# Substitutions in a minibinder against an ABC transporter ATP-binding protein

The target was an inner membrane ABC transporter ATP-binding protein from Enterobacteriaceae.

Target sequence: MSQTPLIKSGLLKEIICKALPLPVDDKSLSEVLHQVGLGKLAARIHDHDRWGDILSSGEKQRIALARLILRRPKWIFLDETTSHLEEQEAIRLLRLVREKLPTSGVIMVTHQPGVWNLADDICDISTVL

Starting minibinder: QHNGAANLFYPGNFKEALKEIPEATIKEAIKKGLSFLKERFGITEKQLEKLVDQILEKIKEKQ

The two are predicted to dock like this:
Amino acid sequence: MSQTPLIKSGLLKEIICKALPLPVDDKSLSEVLHQVGLGKLAARIHDHDRWGDILSSGEKQRIALARLILRRPKWIFLDETTSHLEEQEAIRLLRLVREKLPTSGVIMVTHQPGVWNLADDICDISTVL
Amino acid sequence: QHNGAANLFYPGNFKEALKEIPEATIKEAIKKGLSFLKERFGITEKQLEKLVDQILEKIKEKQ
Repeated sequence: MSQTPLIKSGLLKEIICKALPLPVDDKSLSEVLHQVGLGKLAARIHDHDRWGDILSSGEKQRIALARLILRRPKWIFLDETTSHLEEQEAIRLLRLVREKLPTSGVIMVTHQPGVWNLADDICDISTVL
Repeated sequence: QHNGAANLFYPGNFKEALKEIPEATIKEAIKKGLSFLKERFGITEKQLEKLVDQILEKIKEKQ
């Protein structure tokens, strides 16, 4: 699943912050974890554990979103249909990403019309089929 | 019946920042980011490039 990062064992903060362009302090990491719905992990960022075995697929997706917010890419590609998250939570996280990354473009591929009303523009995939 | 849509979300100053980036670089980034569509919808590389061109055209129109 391309949206879920491979998470190994080790120190949680190092796993989340691996290969990020700038150092992340504990307060910033804790805030992002709370915002993506991983508040229970904020007190454990210095814990060493088998995180790949402990974390659910949905929690791994939330970590991928936390990494996204911390990495600050210019282009964000989301595939809601492969998400292990409920639709309302996916919408909340989309709004969070847009709030935190106001200079980034987002391209979200969905087949559900509820998201389409929020978009600035829509490209119907059927036009190229 | 709905086959899905690429939903575009533009930040307020995003398109002005894109003027400093070559169009070919933007096109390649979008094509790479949407390459999963080939397996998801069974589309060819040419069909993907057509969709990416449509997306790029819409981005340019909003400027």

All structures and binding outcomes here were predicted computationally, not measured.

## L8Y+N13Q

The L8Y+N13Q candidate was predicted to bind about as well as the starting design, which stayed in place. Leu8, on the binder's strand, had packed against target Ile107 and formed backbone hydrogen bonds with Asp120 and Asp121. The bulkier Tyr8 lost these, while loop residue Gln13 gained contact with target Thr103 and Ser104, possibly compensating.

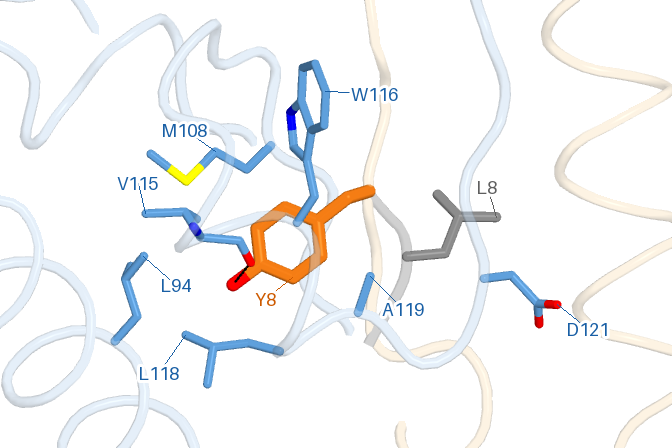
L8Y near target Met108, Ala119 and Asp121, with the old side chain gray, the new one orange and target residues blue. Throughout, dashed lines are the polar contacts of just the one model drawn; the discussion ignores those that don't recur across predictions.

## G4A+A5K

G4A+A5K was a predicted improvement and became the working design. Ala4 lost glycine's backbone hydrogen bond to target Ile125. On the strand, Lys5 kept alanine's contacts with target Thr110 and Trp116 and also reached Ile122. Its long side chain may have covered more hydrophobic surface, though neither substitution was tried alone.

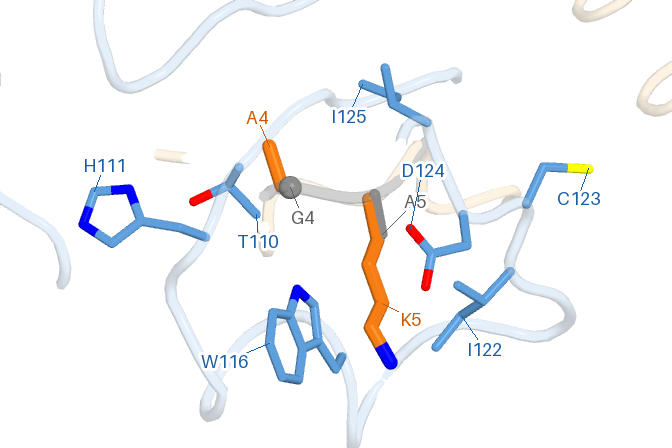
G4A and A5K beside target Thr110, Trp116, Ile122 and Ile125.

## A6V+L8I

Modelling A6V+L8I suggested poorer binding, and it was dropped. Both strand positions kept their backbone hydrogen bonds. Val6 added packing against target Ile125, but Ile8 lost leucine's contact with target Ile107, perhaps the costlier change.

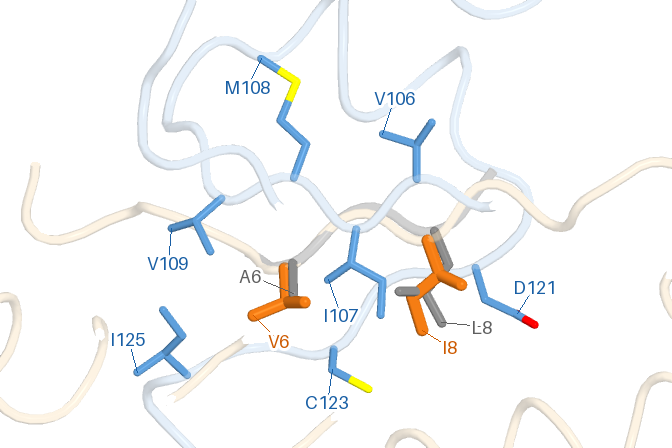
A6V and L8I near target Ile107, Asp121, Cys123 and Ile125.

## K5P

The binder with K5P was expected to bind far less tightly than the working design. Proline has no amide hydrogen to donate and fits strands poorly. That probably explains why position 5 lost its backbone hydrogen bond to target Thr110, along with its packing against Trp116 and Ile122.

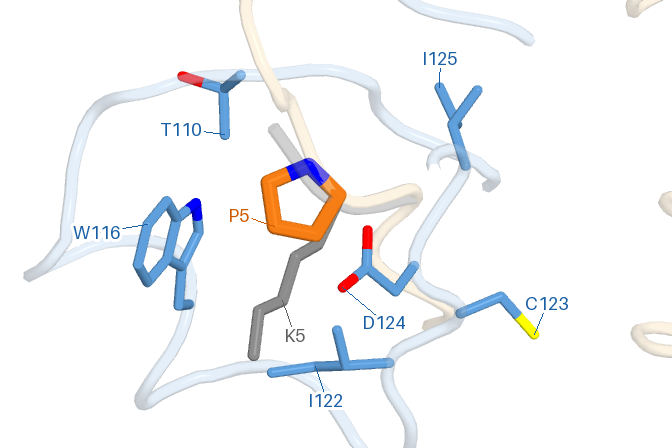
K5P beside target Thr110, Trp116 and Ile122.

## G12K

G12K stabilized the modelled complex and was carried forward. Gly12, in the loop after the binder's strand, had only grazed target Pro102. Lys12 lay against that proline and made a backbone hydrogen bond to it, so the gain plausibly came from a better anchored loop more than from charge.

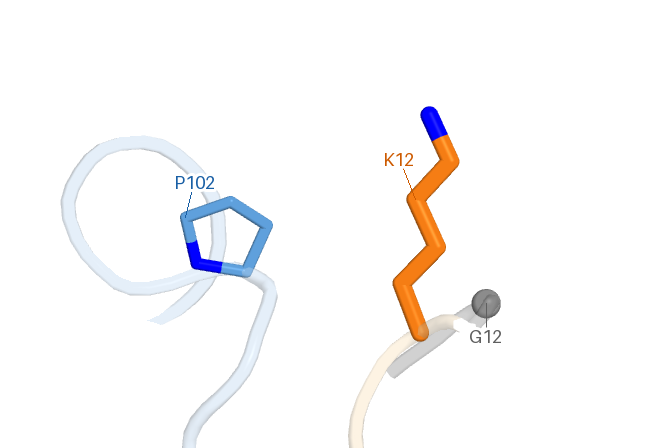
G12K beside target Pro102.

## K5G+L34R

With K5G+L34R, predicted binding diminished, and the candidate was set aside. Gly5 gave up lysine's backbone bond, packing and salt bridge to target Asp124. In the binder's second helix, Leu34 had rested on target Phe77 and Ile107, a nonpolar patch that the charged Arg34 abandoned. Either loss could have been responsible.

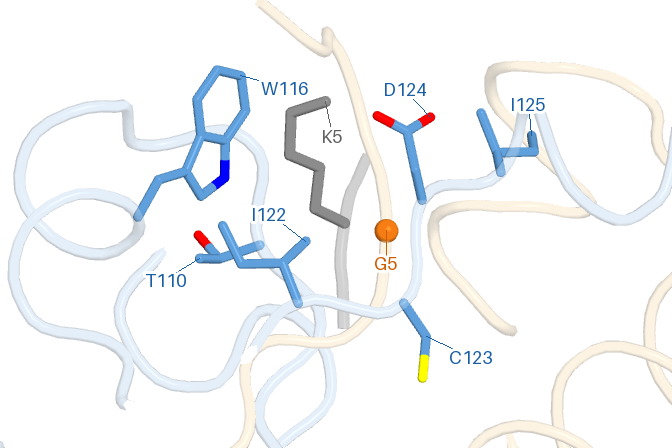
K5G near target Thr110, Trp116 and Asp124.

## I30M+L34M

The I30M+L34M candidate was predicted to bind much worse. Met34 kept leucine's contacts, Met30 shifted from target Ile107 to Phe77, and binder Leu37 lost target Val109. These modest changes hardly explain so large a drop, though flexible methionines may have seated the helix less firmly.

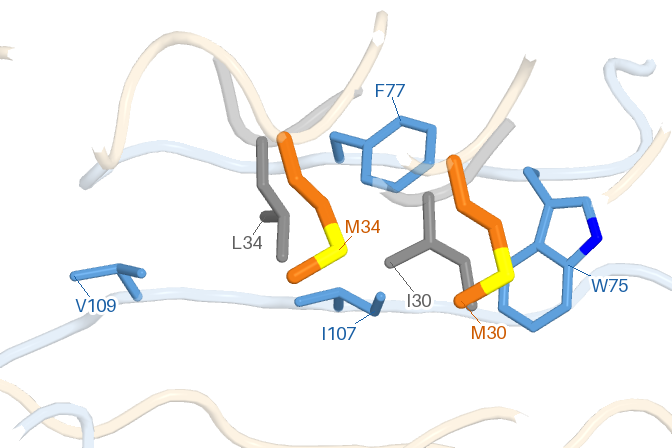
I30M and L34M near target Phe77 and Ile107.

## Y10N+L51I

Y10N+L51I brought no clear predicted change and was not kept. Loop residue Tyr10 had packed against target Asp120 and Asp121. The small, polar Asn10 instead hydrogen bonded to the backbone of target Pro102, Thr103 and Ser104, apparently an even trade. In the third helix, Ile51 retained target Val128 and added Ile125.

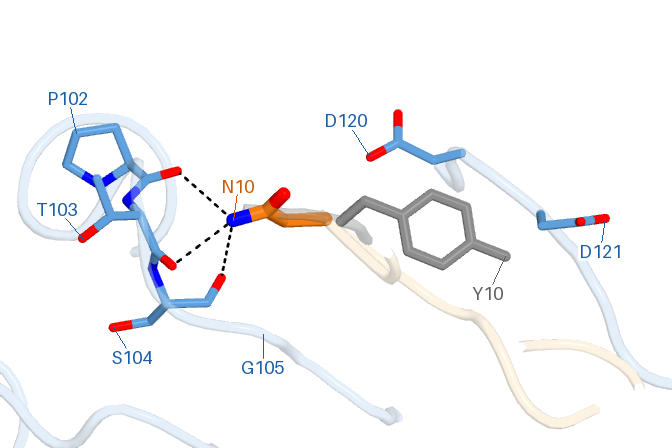
Y10N with target Pro102, Thr103, Ser104, Asp120 and Asp121.

## F9L+I55V

Modelling F9L+I55V suggested much poorer binding. The strand's Phe9 had spanned target Leu94, Arg98, Val106, Leu118 and Ala119, and the smaller Leu9 fell short of the first two. Val55, in the third helix, lost target Ile107. Both substitutions removed nonpolar bulk, probably leaving the interface underfilled.

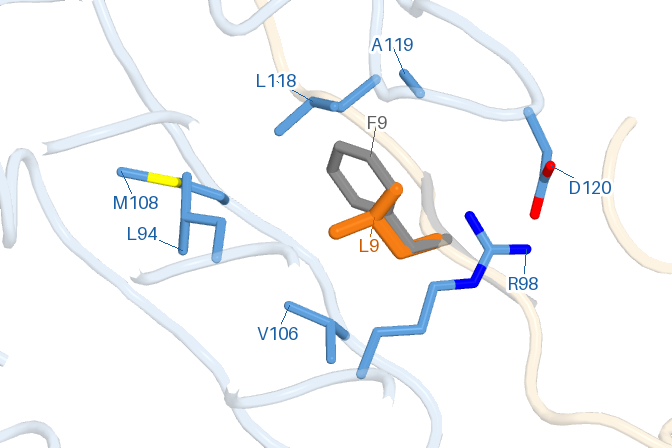
F9L among target Leu94, Arg98, Val106, Leu118 and Ala119.

## A29M+L34I

The binder with A29M+L34I was expected to bind about as tightly as the working design, which was retained. In the second helix, Met29 reached target Trp75 and Phe77, where alanine had made little contact. Ile34 kept Phe77 but lost Ile107, so the hydrophobic gains and losses may have cancelled.

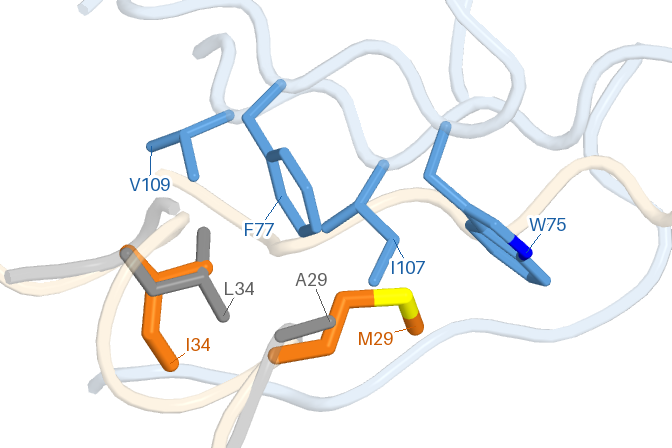
A29M and L34I near target Trp75, Phe77 and Ile107.

## I30T+L34N

I30T+L34N greatly destabilized the modelled complex. Thr30 moved from target Ile107 to Phe77, and Asn34 packed against neither. Polar side chains were probably a poor match for this nonpolar patch, which offers little to replace their hydrogen bonds with water.

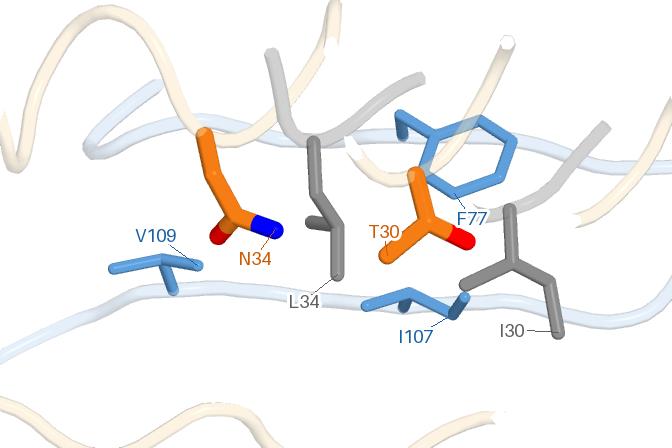
I30T and L34N near target Phe77, Ile107 and Val109.

## L8I+I30V

With L8I+I30V, predicted binding was enhanced, and this became the working design. Ile8 kept the strand's backbone bonds and picked up target Ile107, which Leu8 had by then stopped touching. Val30 contacted both target Ile107 and Phe77. Since L8I had earlier lost ground alongside A6V, its effect seemed to depend on the surrounding residues.

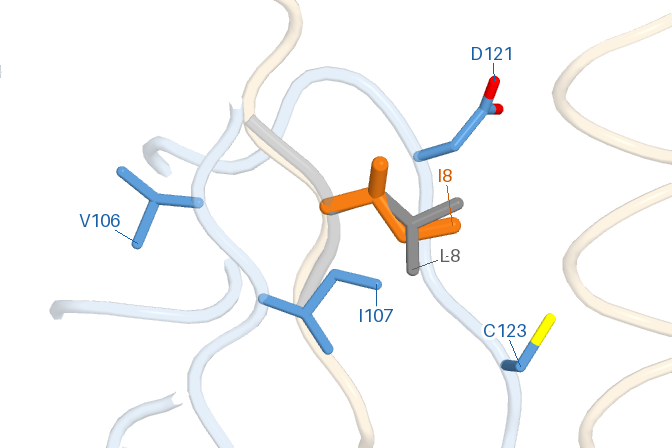
L8I beside target Ile107 and Asp121.

## K5Q

The K5Q candidate was predicted to bind far worse. Gln5 preserved lysine's contacts with target Thr110, Trp116 and Ile122 and even hydrogen bonded to the Asp124 backbone, so the contacts leave the drop unexplained. Losing positive charge near that aspartate may have mattered, although the working design's model showed no salt bridge there at this stage.

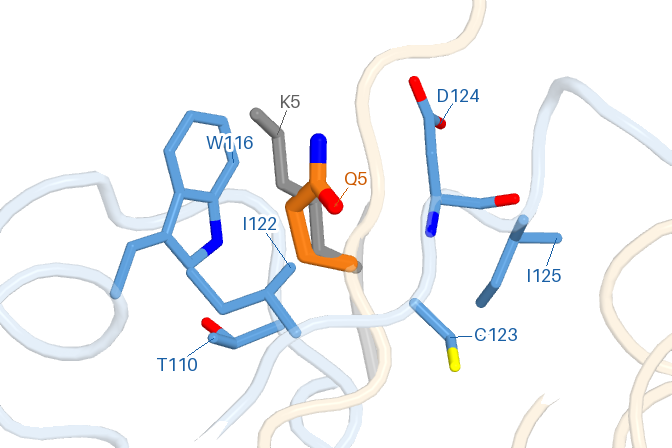
K5Q among target Thr110, Trp116, Ile122 and Asp124.

## L51K

L51K was a large predicted step back. Lys51 still touched target Val128, as leucine had, and added Cys123, but binder Leu34, Leu37 and Arg40 all lost contacts. A charge at this nonpolar spot may have disturbed how the helices sat on the target.

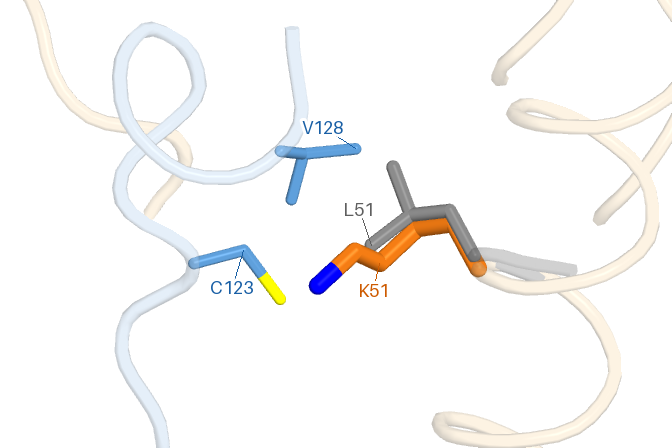
L51K near target Cys123 and Val128, with the old binder laid onto the new pose.

## K5L+V30L

Modelling K5L+V30L suggested much weaker binding. Leu5 reproduced lysine's backbone bond and packing without its charge, while Leu30 kept target Phe77 but lost Ile107. The result echoed K5Q, although the second substitution prevents blaming position 5 alone.

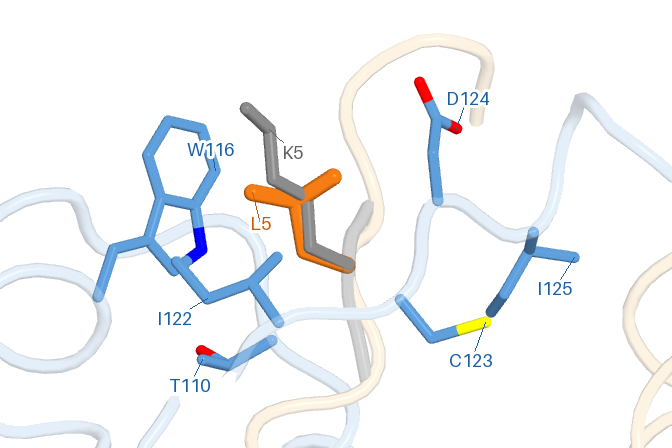
K5L near target Trp116, Ile122 and Asp124.

## A29T+I59M

The binder with A29T+I59M was expected to bind more tightly than the working design, and replaced it. Thr29 packed against target Trp75 and Phe77, while Met59, in the third helix, also reached Trp75. The old residues had only brushed this surface, so fuller coverage of the aromatic rings was a likely reason.

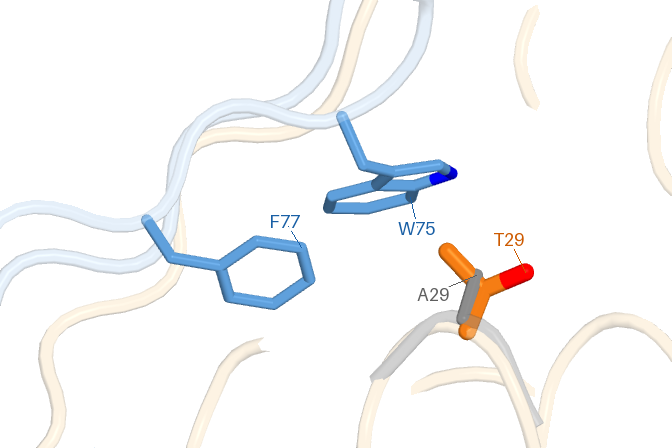
A29T beside target Trp75 and Phe77.

## A6V+V30I

A6V+V30I left the modelled complex about as stable and was not adopted. Val6 added packing against target Cys123 and Ile125. Val30, by then touching only target Phe77, gave way to an isoleucine touching only Ile107. Both positions appeared to tolerate an extra carbon or two here.

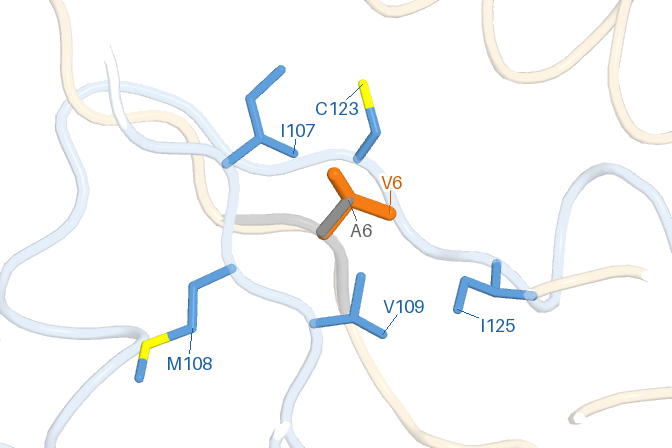
A6V near target Cys123 and Ile125.

## F14I

With F14I, predicted binding was preserved, and the working design stood. In the first helix, Ile14 largely lost phenylalanine's contact with target Trp75. Binder Pro11, Thr29 and Met59 also contacted that ring in the working design, perhaps making Phe14 dispensable.

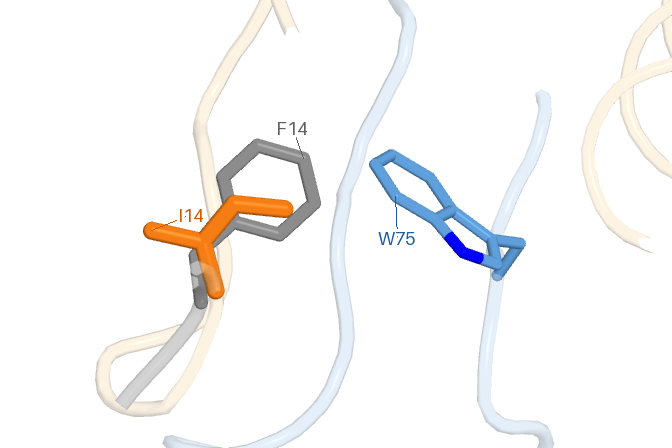
F14I beside target Trp75.

## The final design

The best design carried G4A+A5K+L8I+G12K+A29T+I30V+I59M and was predicted to bind far better than the start, with a confidently modelled interface.

Final sequence: QHNAKANIFYPKNFKEALKEIPEATIKETVKKGLSFLKERFGITEKQLEKLVDQILEKMKEKQ

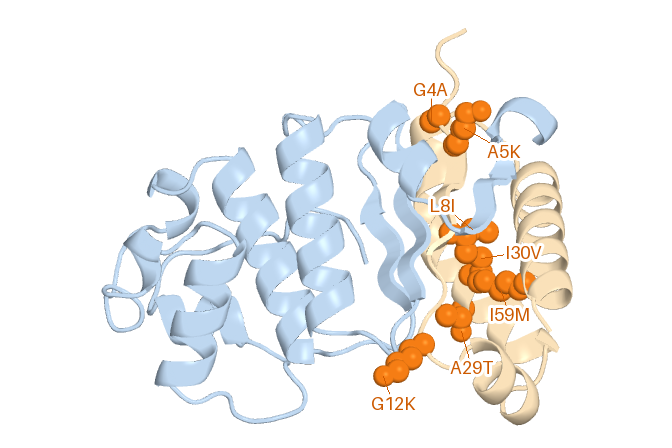
The final complex, with the target pale blue, the binder pale orange and side chains that differ from the start as orange spheres.

## What this target wants

The predictions favored a binder strand, at positions 5 to 9, hydrogen bonded to the target's backbone on both sides. Position 5 did best with lysine, which lay across target Trp116 and Ile122 and in some models paired with Asp124. Proline and glutamine there were each very costly. The strand also carried isoleucine at 8 against target Ile107 and a large aromatic at 9 reaching Leu94 and Arg98. In the following loop, lysine at 12 beat glycine beside target Pro102.

On the helices, the models favored valine or isoleucine at 30 and leucine or isoleucine at 34 and 51, facing target Phe77, Ile107 and Val128. Threonine at 29 and methionine at 59 together helped cover target Trp75. The predictions argued against polar or charged residues at 30, 34 and 51, paired methionines at 30 and 34, and shrinking positions 9 and 55 together.